The target is an unannotated bacterial protein, or possibly one domain of it.

Target sequence: MSELDITVKDVSGAQRQEVTVPGNAAALKIIAALVNQMNLPVNSPDNTPMSYKFHHEETGRQIKDEMTLLEAGVSNGDSLRLVPEIVAG

Starting nanobody, numbered sequentially along its chain: QVQLVESGGGSVQAGGSLRLSCAASGTSYLIFAFGWFRQAPGKEREGVAALVIFDGKTYYADSVKGRFTVSLDNAKNTVYLQMNSLKPEDTALYYCAAITWESDNPLDKGYPTYWGQGTQVTVSA

Co-folded model of the target and the binder:
């Protein structure tokens, strides 16, 4: 399966990382690995759990957790933003 | 490139403990799992312990289950192997490994993409 070279940004733009990922891995698994590797917070400041979603800058669309990046139309050189969402819990 | 640097190896008597560390650096590939492997003289490299980042699930070879514990300190990007109740048959060169793709069997020596240089563990009777 093809590898993808992408730029990953946090929502603030303060963290930016260029990484190579497998294009056939589910977005959820890539997100979990990135949250770990970029040391992103998993709780909001008021201690509420958060999850992250990929936003594909080139299409303006959120990538569903179960989709692969290739299925979502991500190409080499594309930018993905990790946007936190509060988890109901 | 992912660079892996092991430390913590040494010589101990049977029944002793050691803690191995593996510091990961480099950000060109996304790491999905870390593994510890070992190779004794004249034997094939074998999986010892592994940790999958997505769900935190850990895997152990039967020969070390209950004695060894793998863990991850994500703030330091460091994976550990705590080795308790060491036996002479645990004597080997221990390697840290990074898996940069999805793996359902992270103890298989064919899955890691990057390997450390290894740290020697010697257990005397």
């Amino acid at each position: 399966m093809s590898e993808l070279d992408i730029t990953v940004k946090d929502v603030s733009g303060a963290q930016r990382q260029e990484v190579t990922v497998p294009g056939n891995a589910a977005a959820l698994k890539i997100i979990a690995a990135l949250v770990n590797q970029m040391n992103l917070p998993v709780n909001s400041p008021d201690n509420t759990p958060m999850s992250y979603k990929f936003h594909h800058e080139e299409t303006g669309r959120q990538i569903k957790d179960e989709m692969t990046l290739l299925e979502a139309g991500v190409s080499n050189g594309d930018s993905l933003r990790l946007v936190p969402e509060i988890v109901a819990g | 490139q992912v660079q892996l640097v092991e430390s913590g190896g040494g010589s101990v008597q049977a029944g002793g403990s050691l803690r191995l560390s593996c510091a990961a650096s480099g950000t060109s590939y996304l790491i999905f799992a870390f593994g510890w492997f070992r190779q004794a003289p004249g034997k094939e490299r074998e999986g010892v312990a592994a940790l999958v980042i997505f769900d935190g699930k850990t895997y152990y070879a039967d020969s070390v289950k209950g004695r060894f514990t793998v863990s991850l300190d994500n703030a330091k990007n460091t994976v550990y192997l705590q080795m308790n109740s060491l036996k002479p048959e645990d004597t080997a060169l221990y390697y840290c490994a990074a898996i940069t793709w999805e793996s359902d069997n992270p103890l298989d020596k064919g899955y890691p993409t990057y390997w450390g240089q290894g740290t020697q563990v010697t257990v005397s009777a």

The structures and binding effects described here are all computed predictions, not measurements.

## Variant 1: positions 28 and 102

Ser28 to Val and Glu102 to Leu on the binder: predicted binding is far below that of the parent sequence. In the parent, Ser28 in CDR1 makes a backbone hydrogen bond to target Thr20, while Glu102 in CDR3 rests against target Ala25 and forms a salt bridge with target Lys29.

The variant has no reliable bound structure. Leucine cannot pair with a lysine's charge, which may contribute, but the two edits cannot be judged separately. Neither is kept.

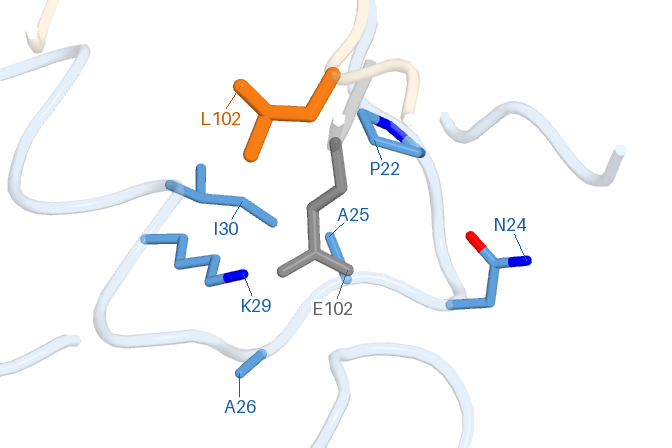
Glu102 to Leu near target Ala25 and Lys29, with the old side chain in gray, the new one in orange and target residues in blue. Throughout, dashed lines are the polar contacts of just the one model drawn; some don't hold up in repeat predictions, and the text doesn't count them.

## Variant 2: positions 29 and 30

Swapping Tyr29 to Asp and Leu30 to Glu is predicted to leave a much weaker binder. The parent's Tyr29 lies against target Thr20, and its Leu30 nestles among target Val21, Ile30, Ala33, Leu34 and Gln37.

Burying a charged glutamate in that mostly nonpolar patch is probably costly, although the variant's position is too uncertain to show this. The parent stays.

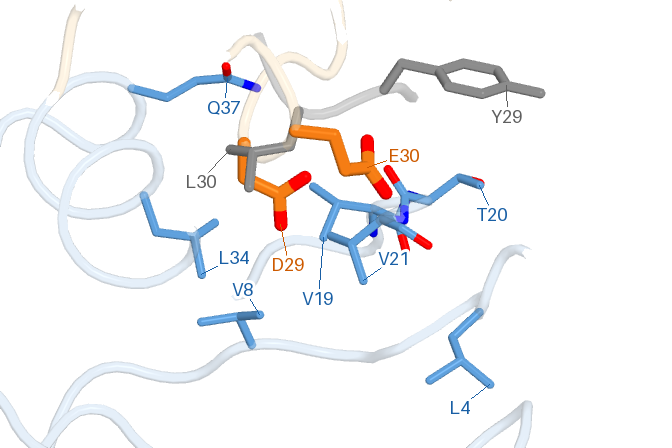
Tyr29 to Asp and Leu30 to Glu, overlaid on the parent's pose near target Thr20, Val21, Leu34 and Gln37.

## Variant 3: positions 29 and 32

After Tyr29 to Ser and Phe32 to Asn, computed affinity turns out far lower. The binder's Phe32 ring normally touches target Pro22, Ala25, Lys29 and Ile30, a surface that a small, polar asparagine may suit poorly. Tyr29 loses its ring at the same time, and no dependable complex emerges to tell the effects apart. Both edits are dropped.

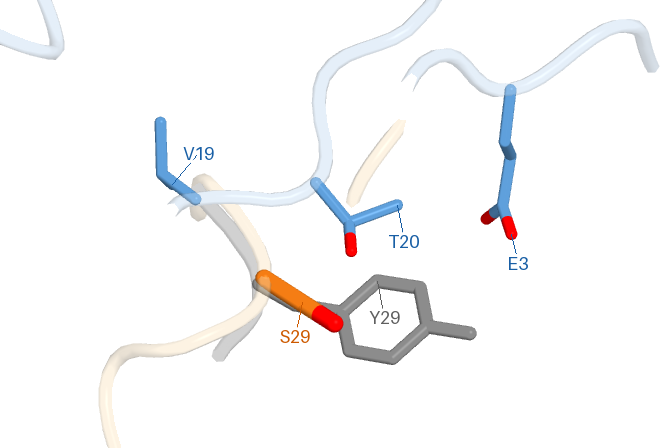
Tyr29 to Ser beside target Glu3, Val19 and Thr20.

## Variant 4: positions 30 and 32

Incorporating Leu30 to Tyr and Phe32 to Ile is expected to reduce affinity sharply. Both parent residues touch the nonpolar surface around target Ile30, and their replacements cannot be placed with confidence. Tyrosine may be too large for the leucine's space, or isoleucine, which branches next to the backbone, may have an awkward shape. Neither carries forward.

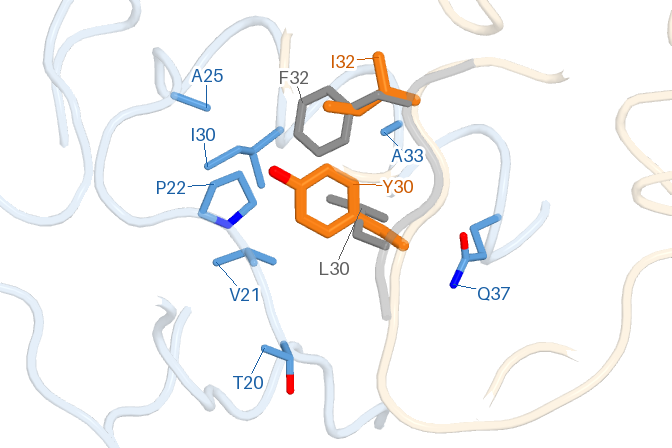
Leu30 to Tyr and Phe32 to Ile, overlaid on the parent's pose near target Val21, Pro22, Ile30 and Ala33.

## Variant 5: position 28

Ser28 to Gly on the binder: predicted binding is up on the parent sequence. The hydrogen bond to target Thr20 survives, since it joins two backbones and needs no side chain. Next door, binder Tyr29 loses its backbone hydrogen bond to target Gln37.

These contacts do not explain the gain, though glycine's wider range of backbone angles may let the loop settle more comfortably. This variant becomes the parent sequence.

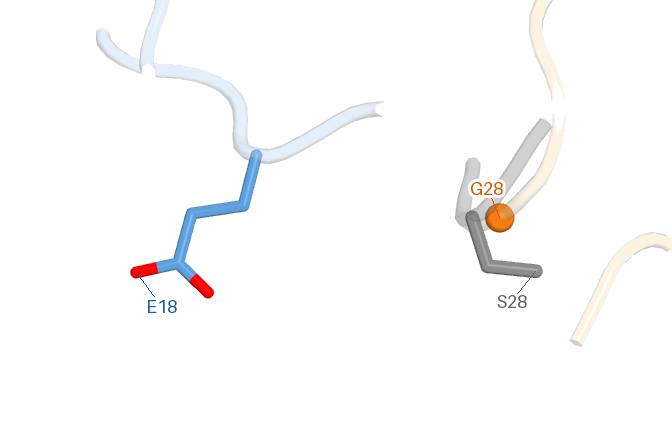
Ser28 to Gly near target Glu18.

## Variant 6: positions 28, 100 and 102

Changing Gly28 to Glu, Thr100 to Ser and Glu102 to Asp is predicted to make a weaker binder. Each position keeps its role: Glu28 bonds to the backbone of target Thr20, Ser100 grazes target Pro22, and Asp102 holds the salt bridge to target Lys29.

Elsewhere, binder Tyr29 loses a hydrogen bond that it makes to target Glu3 in the parent. That, or giving up glycine's flexibility, could account for the decline. The edits are set aside.

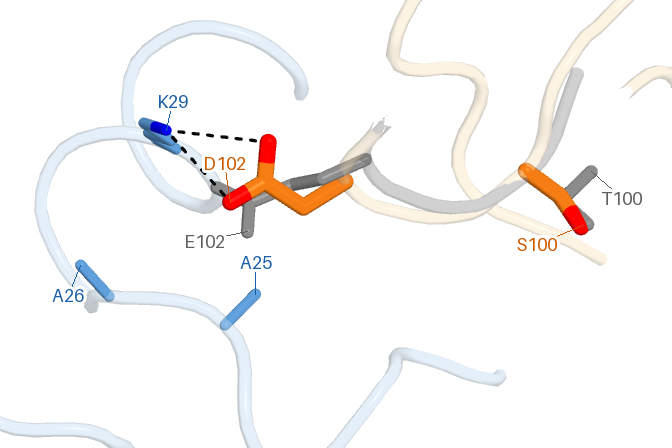
Glu102 to Asp and Thr100 to Ser, with target Ala25, Ala26 and Lys29.

## Variant 7: positions 29, 32 and 102

Following Tyr29 to Ser, Phe32 to Leu and Glu102 to Asp, modelled affinity comes out higher. Ser29 gives up the tyrosine's contacts with target Glu3 and only brushes target Val19 and Thr20. Of the phenylalanine's partners, Leu32 keeps just target Pro22. Asp102 retains the salt bridge to target Lys29 and also settles against target Ala25.

With CDR1 touching less of the target, the contacts offer no clear explanation, and no single edit can take the credit. Ser29 also appears in variant 3, so it is evidently tolerated in some settings. All three edits join the parent sequence.

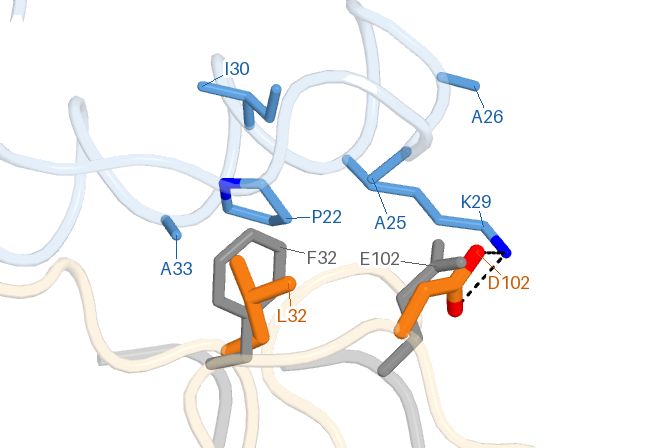
Phe32 to Leu and Glu102 to Asp near target Pro22, Ala25, Lys29 and Ile30.

## Variant 8: positions 28, 32 and 53

Introducing Gly28 to Phe, Leu32 to Ile and Ile53 to Arg is predicted to cut affinity severely. In the parent, these residues meet target Thr20, Pro22 and Asn36, respectively. The variant has no trustworthy bound arrangement.

A bulky ring in place of glycine, an earlier branch at 32 and a long, charged side chain in CDR2 could each disturb the fit. Ile32 is shared with variant 4, but neither variant isolates it. The parent is unchanged.

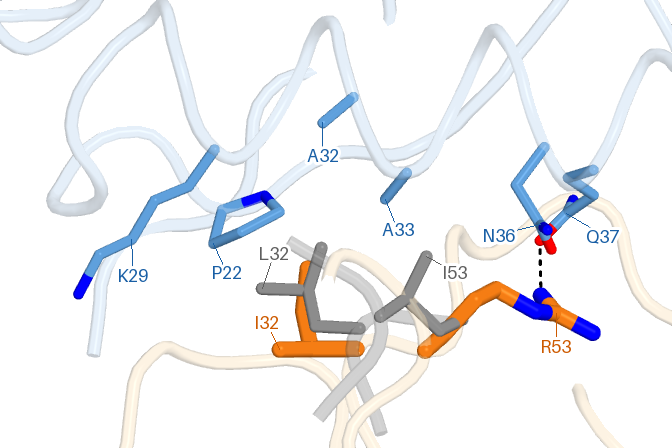
Ile53 to Arg and Leu32 to Ile, with target Pro22, Lys29, Ala33 and Asn36.

## Variant 9: position 102

Asp102 to Asn on the binder: computed binding is down from the parent sequence. Asparagine still touches target Ala25, but the salt bridge to target Lys29 becomes a hydrogen bond. Binder Trp101 also loses contact with target Met1.

Aspartate and asparagine are nearly the same size and shape, so the comparison suggests that the negative charge itself matters. Asp102 stays.

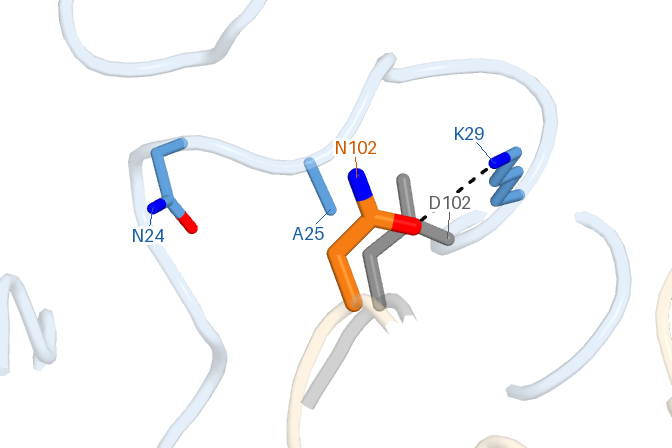
Asp102 to Asn beside target Asn24, Ala25 and Lys29.

## Variant 10: position 53

Swapping Ile53 to Val is expected to leave the nanobody a weaker binder. The smaller valine keeps the contact with target Asn36 and adds target Ala33. New backbone hydrogen bonds also appear, from binder Gly28 to target Thr20 and from binder Ser29 and Ile31 to target Gln37.

These gains do not explain the result, a reminder that more contacts need not mean better predicted binding. Ile53 is retained.

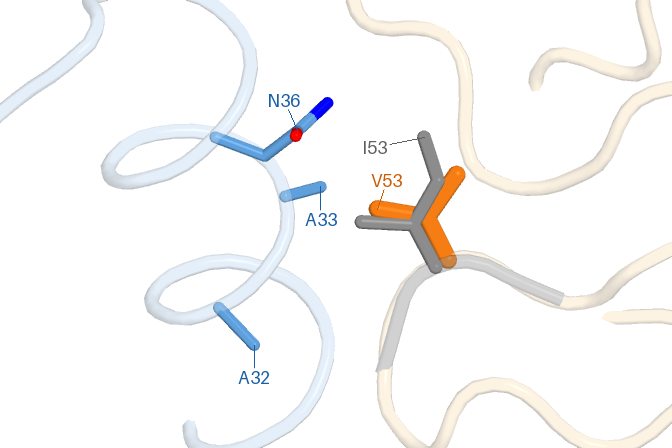
Ile53 to Val next to target Ala32, Ala33 and Asn36.

## Variant 11: positions 31 and 34

With Ile31 to Pro and Phe34 to Tyr, predicted affinity turns out higher. Pro31, like the isoleucine before it, only skims target Ala33 and Gln37, and neither ring at binder position 34 has a lasting contact with the target. Elsewhere, the binder's framework Asn77 gains a hydrogen bond to target Asn36, while its Phe54 loses contact with target Ala32.

The benefit may be indirect. Proline could stiffen CDR1 in a useful shape, or tyrosine could alter how the loop is supported. The pair carries forward into the parent sequence.

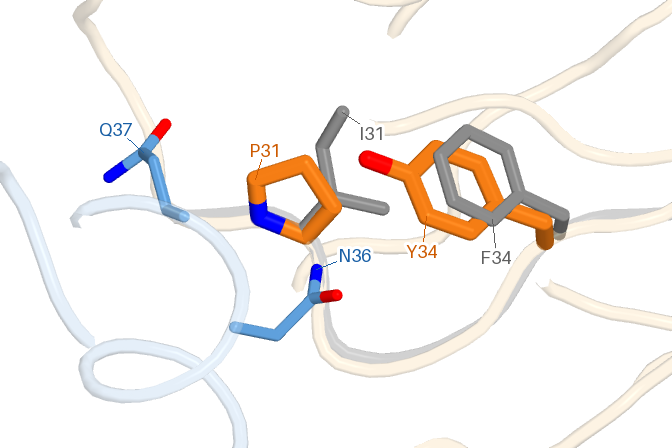
Ile31 to Pro and Phe34 to Tyr, with target Asn36 and Gln37.

## Variant 12: position 54

Incorporating Phe54 to Leu is predicted to reduce affinity greatly. The parent's CDR2 ring lies against target Leu28 and Lys29 on a helix, whereas the leucine variant finds no convincing placement. Leucine is also hydrophobic, so the ring's size or flat face may be what counts in this setting. The edit is dropped.

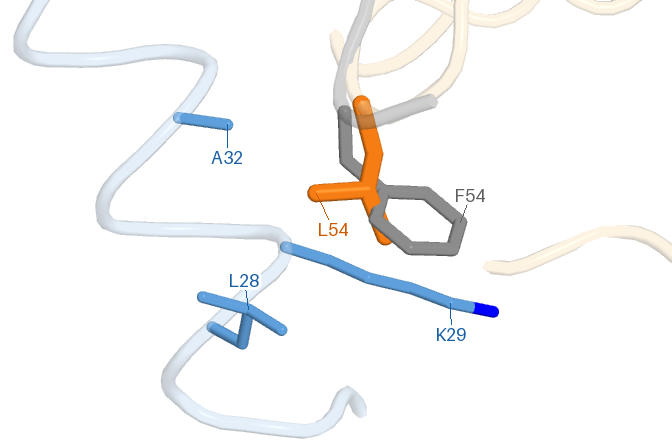
Phe54 to Leu near target Leu28, Lys29 and Ala32.

## Variant 13: position 54 again

Phe54 to Ser on the binder: modelled binding is far down on the parent sequence. Serine still touches target Lys29 but no longer reaches target Leu28. Leaving that nonpolar side chain uncovered plausibly costs binding when the rest of the sequence is unchanged. Phe54 stays.

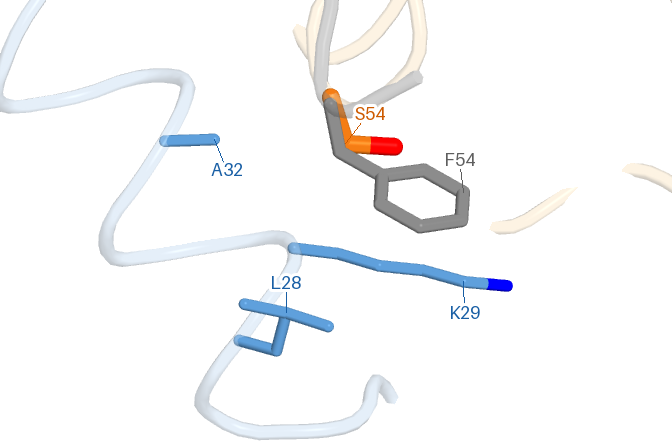
Phe54 to Ser near target Leu28, Lys29 and Ala32.

## Variant 14: positions 54, 110 and 111

Combining Phe54 to Ser, Gly110 to Asn and Tyr111 to Ala is predicted to give about as good a binder as the parent sequence. Ser54 again touches only target Lys29, and CDR3 positions 110 and 111 have no persistent target contact before or after. In the binder's CDR1, Leu30 loses its backbone hydrogen bond to target Thr20, while Gly28 gains one to that residue and Ser29 gains one to target Gln37.

Together, the two CDR3 edits appear to offset the loss of the ring, perhaps by shifting the loops, though the contacts do not show how. With no net gain, the parent stands.

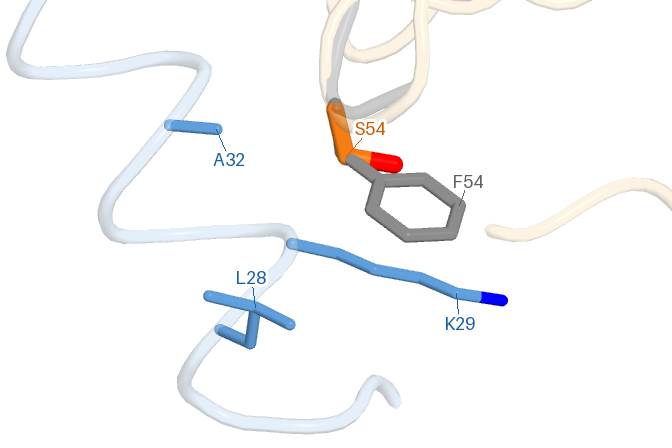
The Phe54 to Ser edit of this variant, with target Leu28, Lys29 and Ala32.

## Variant 15: positions 29 and 54

After Ser29 to Thr and Phe54 to Ser, computed affinity ends up far lower. Where Ser29 only grazes target Glu3 and Thr20, threonine presses against both and hydrogen bonds to Glu3. However, binder Trp101 loses its own contact with that glutamate, and Ser54 again misses target Leu28.

The outcome resembles that of Ser54 alone, suggesting that Thr29 cannot make up for the missing ring. Neither edit is kept.

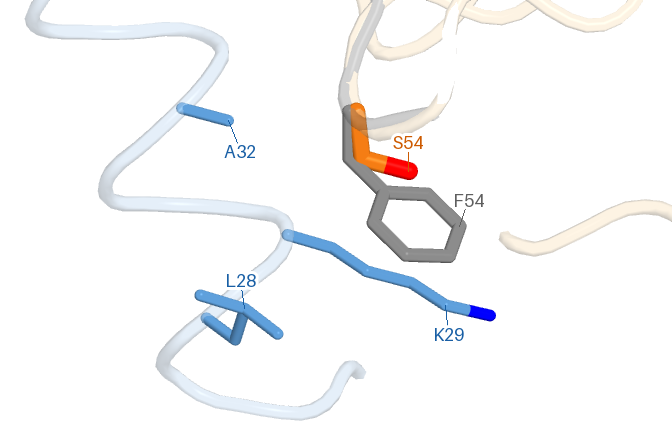
Phe54 to Ser in this variant, beside target Leu28, Lys29 and Ala32.

## Variant 16: position 29

Introducing Ser29 to Gly is expected to lower affinity steeply. The parent's serine makes only light contact with target Glu3 and Thr20, which hardly explains so large a change, and the variant's binding geometry is uncertain. A second glycine directly after Gly28 may leave the loop too loose to position Leu30. Ser29 stays.

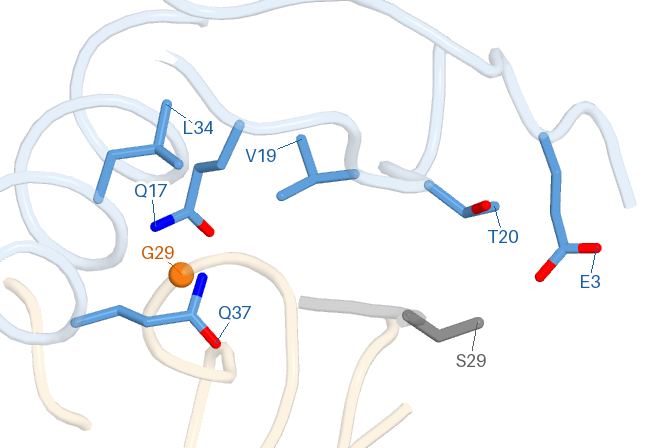
Ser29 to Gly, overlaid on the parent's pose near target Glu3, Val19 and Thr20.

## What the predictions favor

The best design is variant 11, predicted to bind far better than the starting nanobody. It carries Ser28 to Gly, Tyr29 to Ser, Ile31 to Pro, Phe32 to Leu, Phe34 to Tyr and Glu102 to Asp, and its interface is modelled with confidence.

Final sequence: QVQLVESGGGSVQAGGSLRLSCAASGTGSLPLAYGWFRQAPGKEREGVAALVIFDGKTYYADSVKGRFTVSLDNAKNTVYLQMNSLKPEDTALYYCAAITWDSDNPLDKGYPTYWGQGTQVTVSA

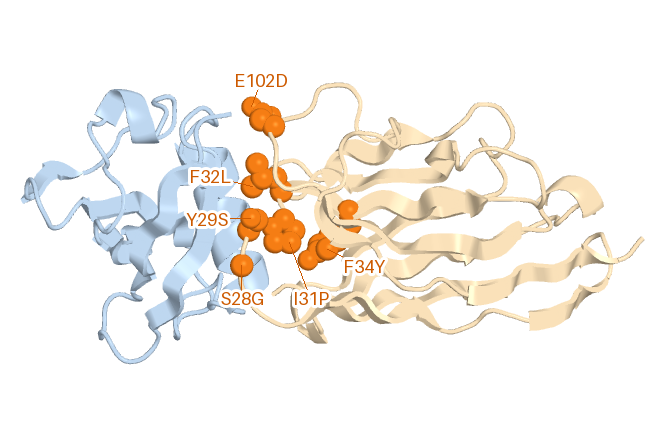
The final complex, with the target in pale blue, the binder in pale orange and side chains that differ from the start as orange spheres.

The predictions favor a CDR1 that pairs its backbone with target Thr20 through Gly28 and Leu30, and seats Leu30 in the nonpolar patch around target Val21, Ile30 and Leu34. Binder Leu32 covers target Pro22. Ser29, Pro31 and Tyr34 touch the target little or not at all and, like Leu32, show a benefit only as parts of combined edits.

Along the target's helix, the predictions favor a negative charge at binder position 102 to meet target Lys29, isoleucine over valine at 53 beside target Ala33, and phenylalanine at 54 against target Leu28 and Lys29. Binder Thr27, Asn77 and Trp101 complete the interface, but no variant tests them.

The clearest things to avoid are glycine at binder position 29, a neutral amide at 102, and a smaller side chain at 54 without compensating changes elsewhere. Charged or bulky residues at 30, asparagine or isoleucine at 32, arginine at 53 and larger side chains at 28 also look unfavorable, although that evidence comes only from variants with several edits.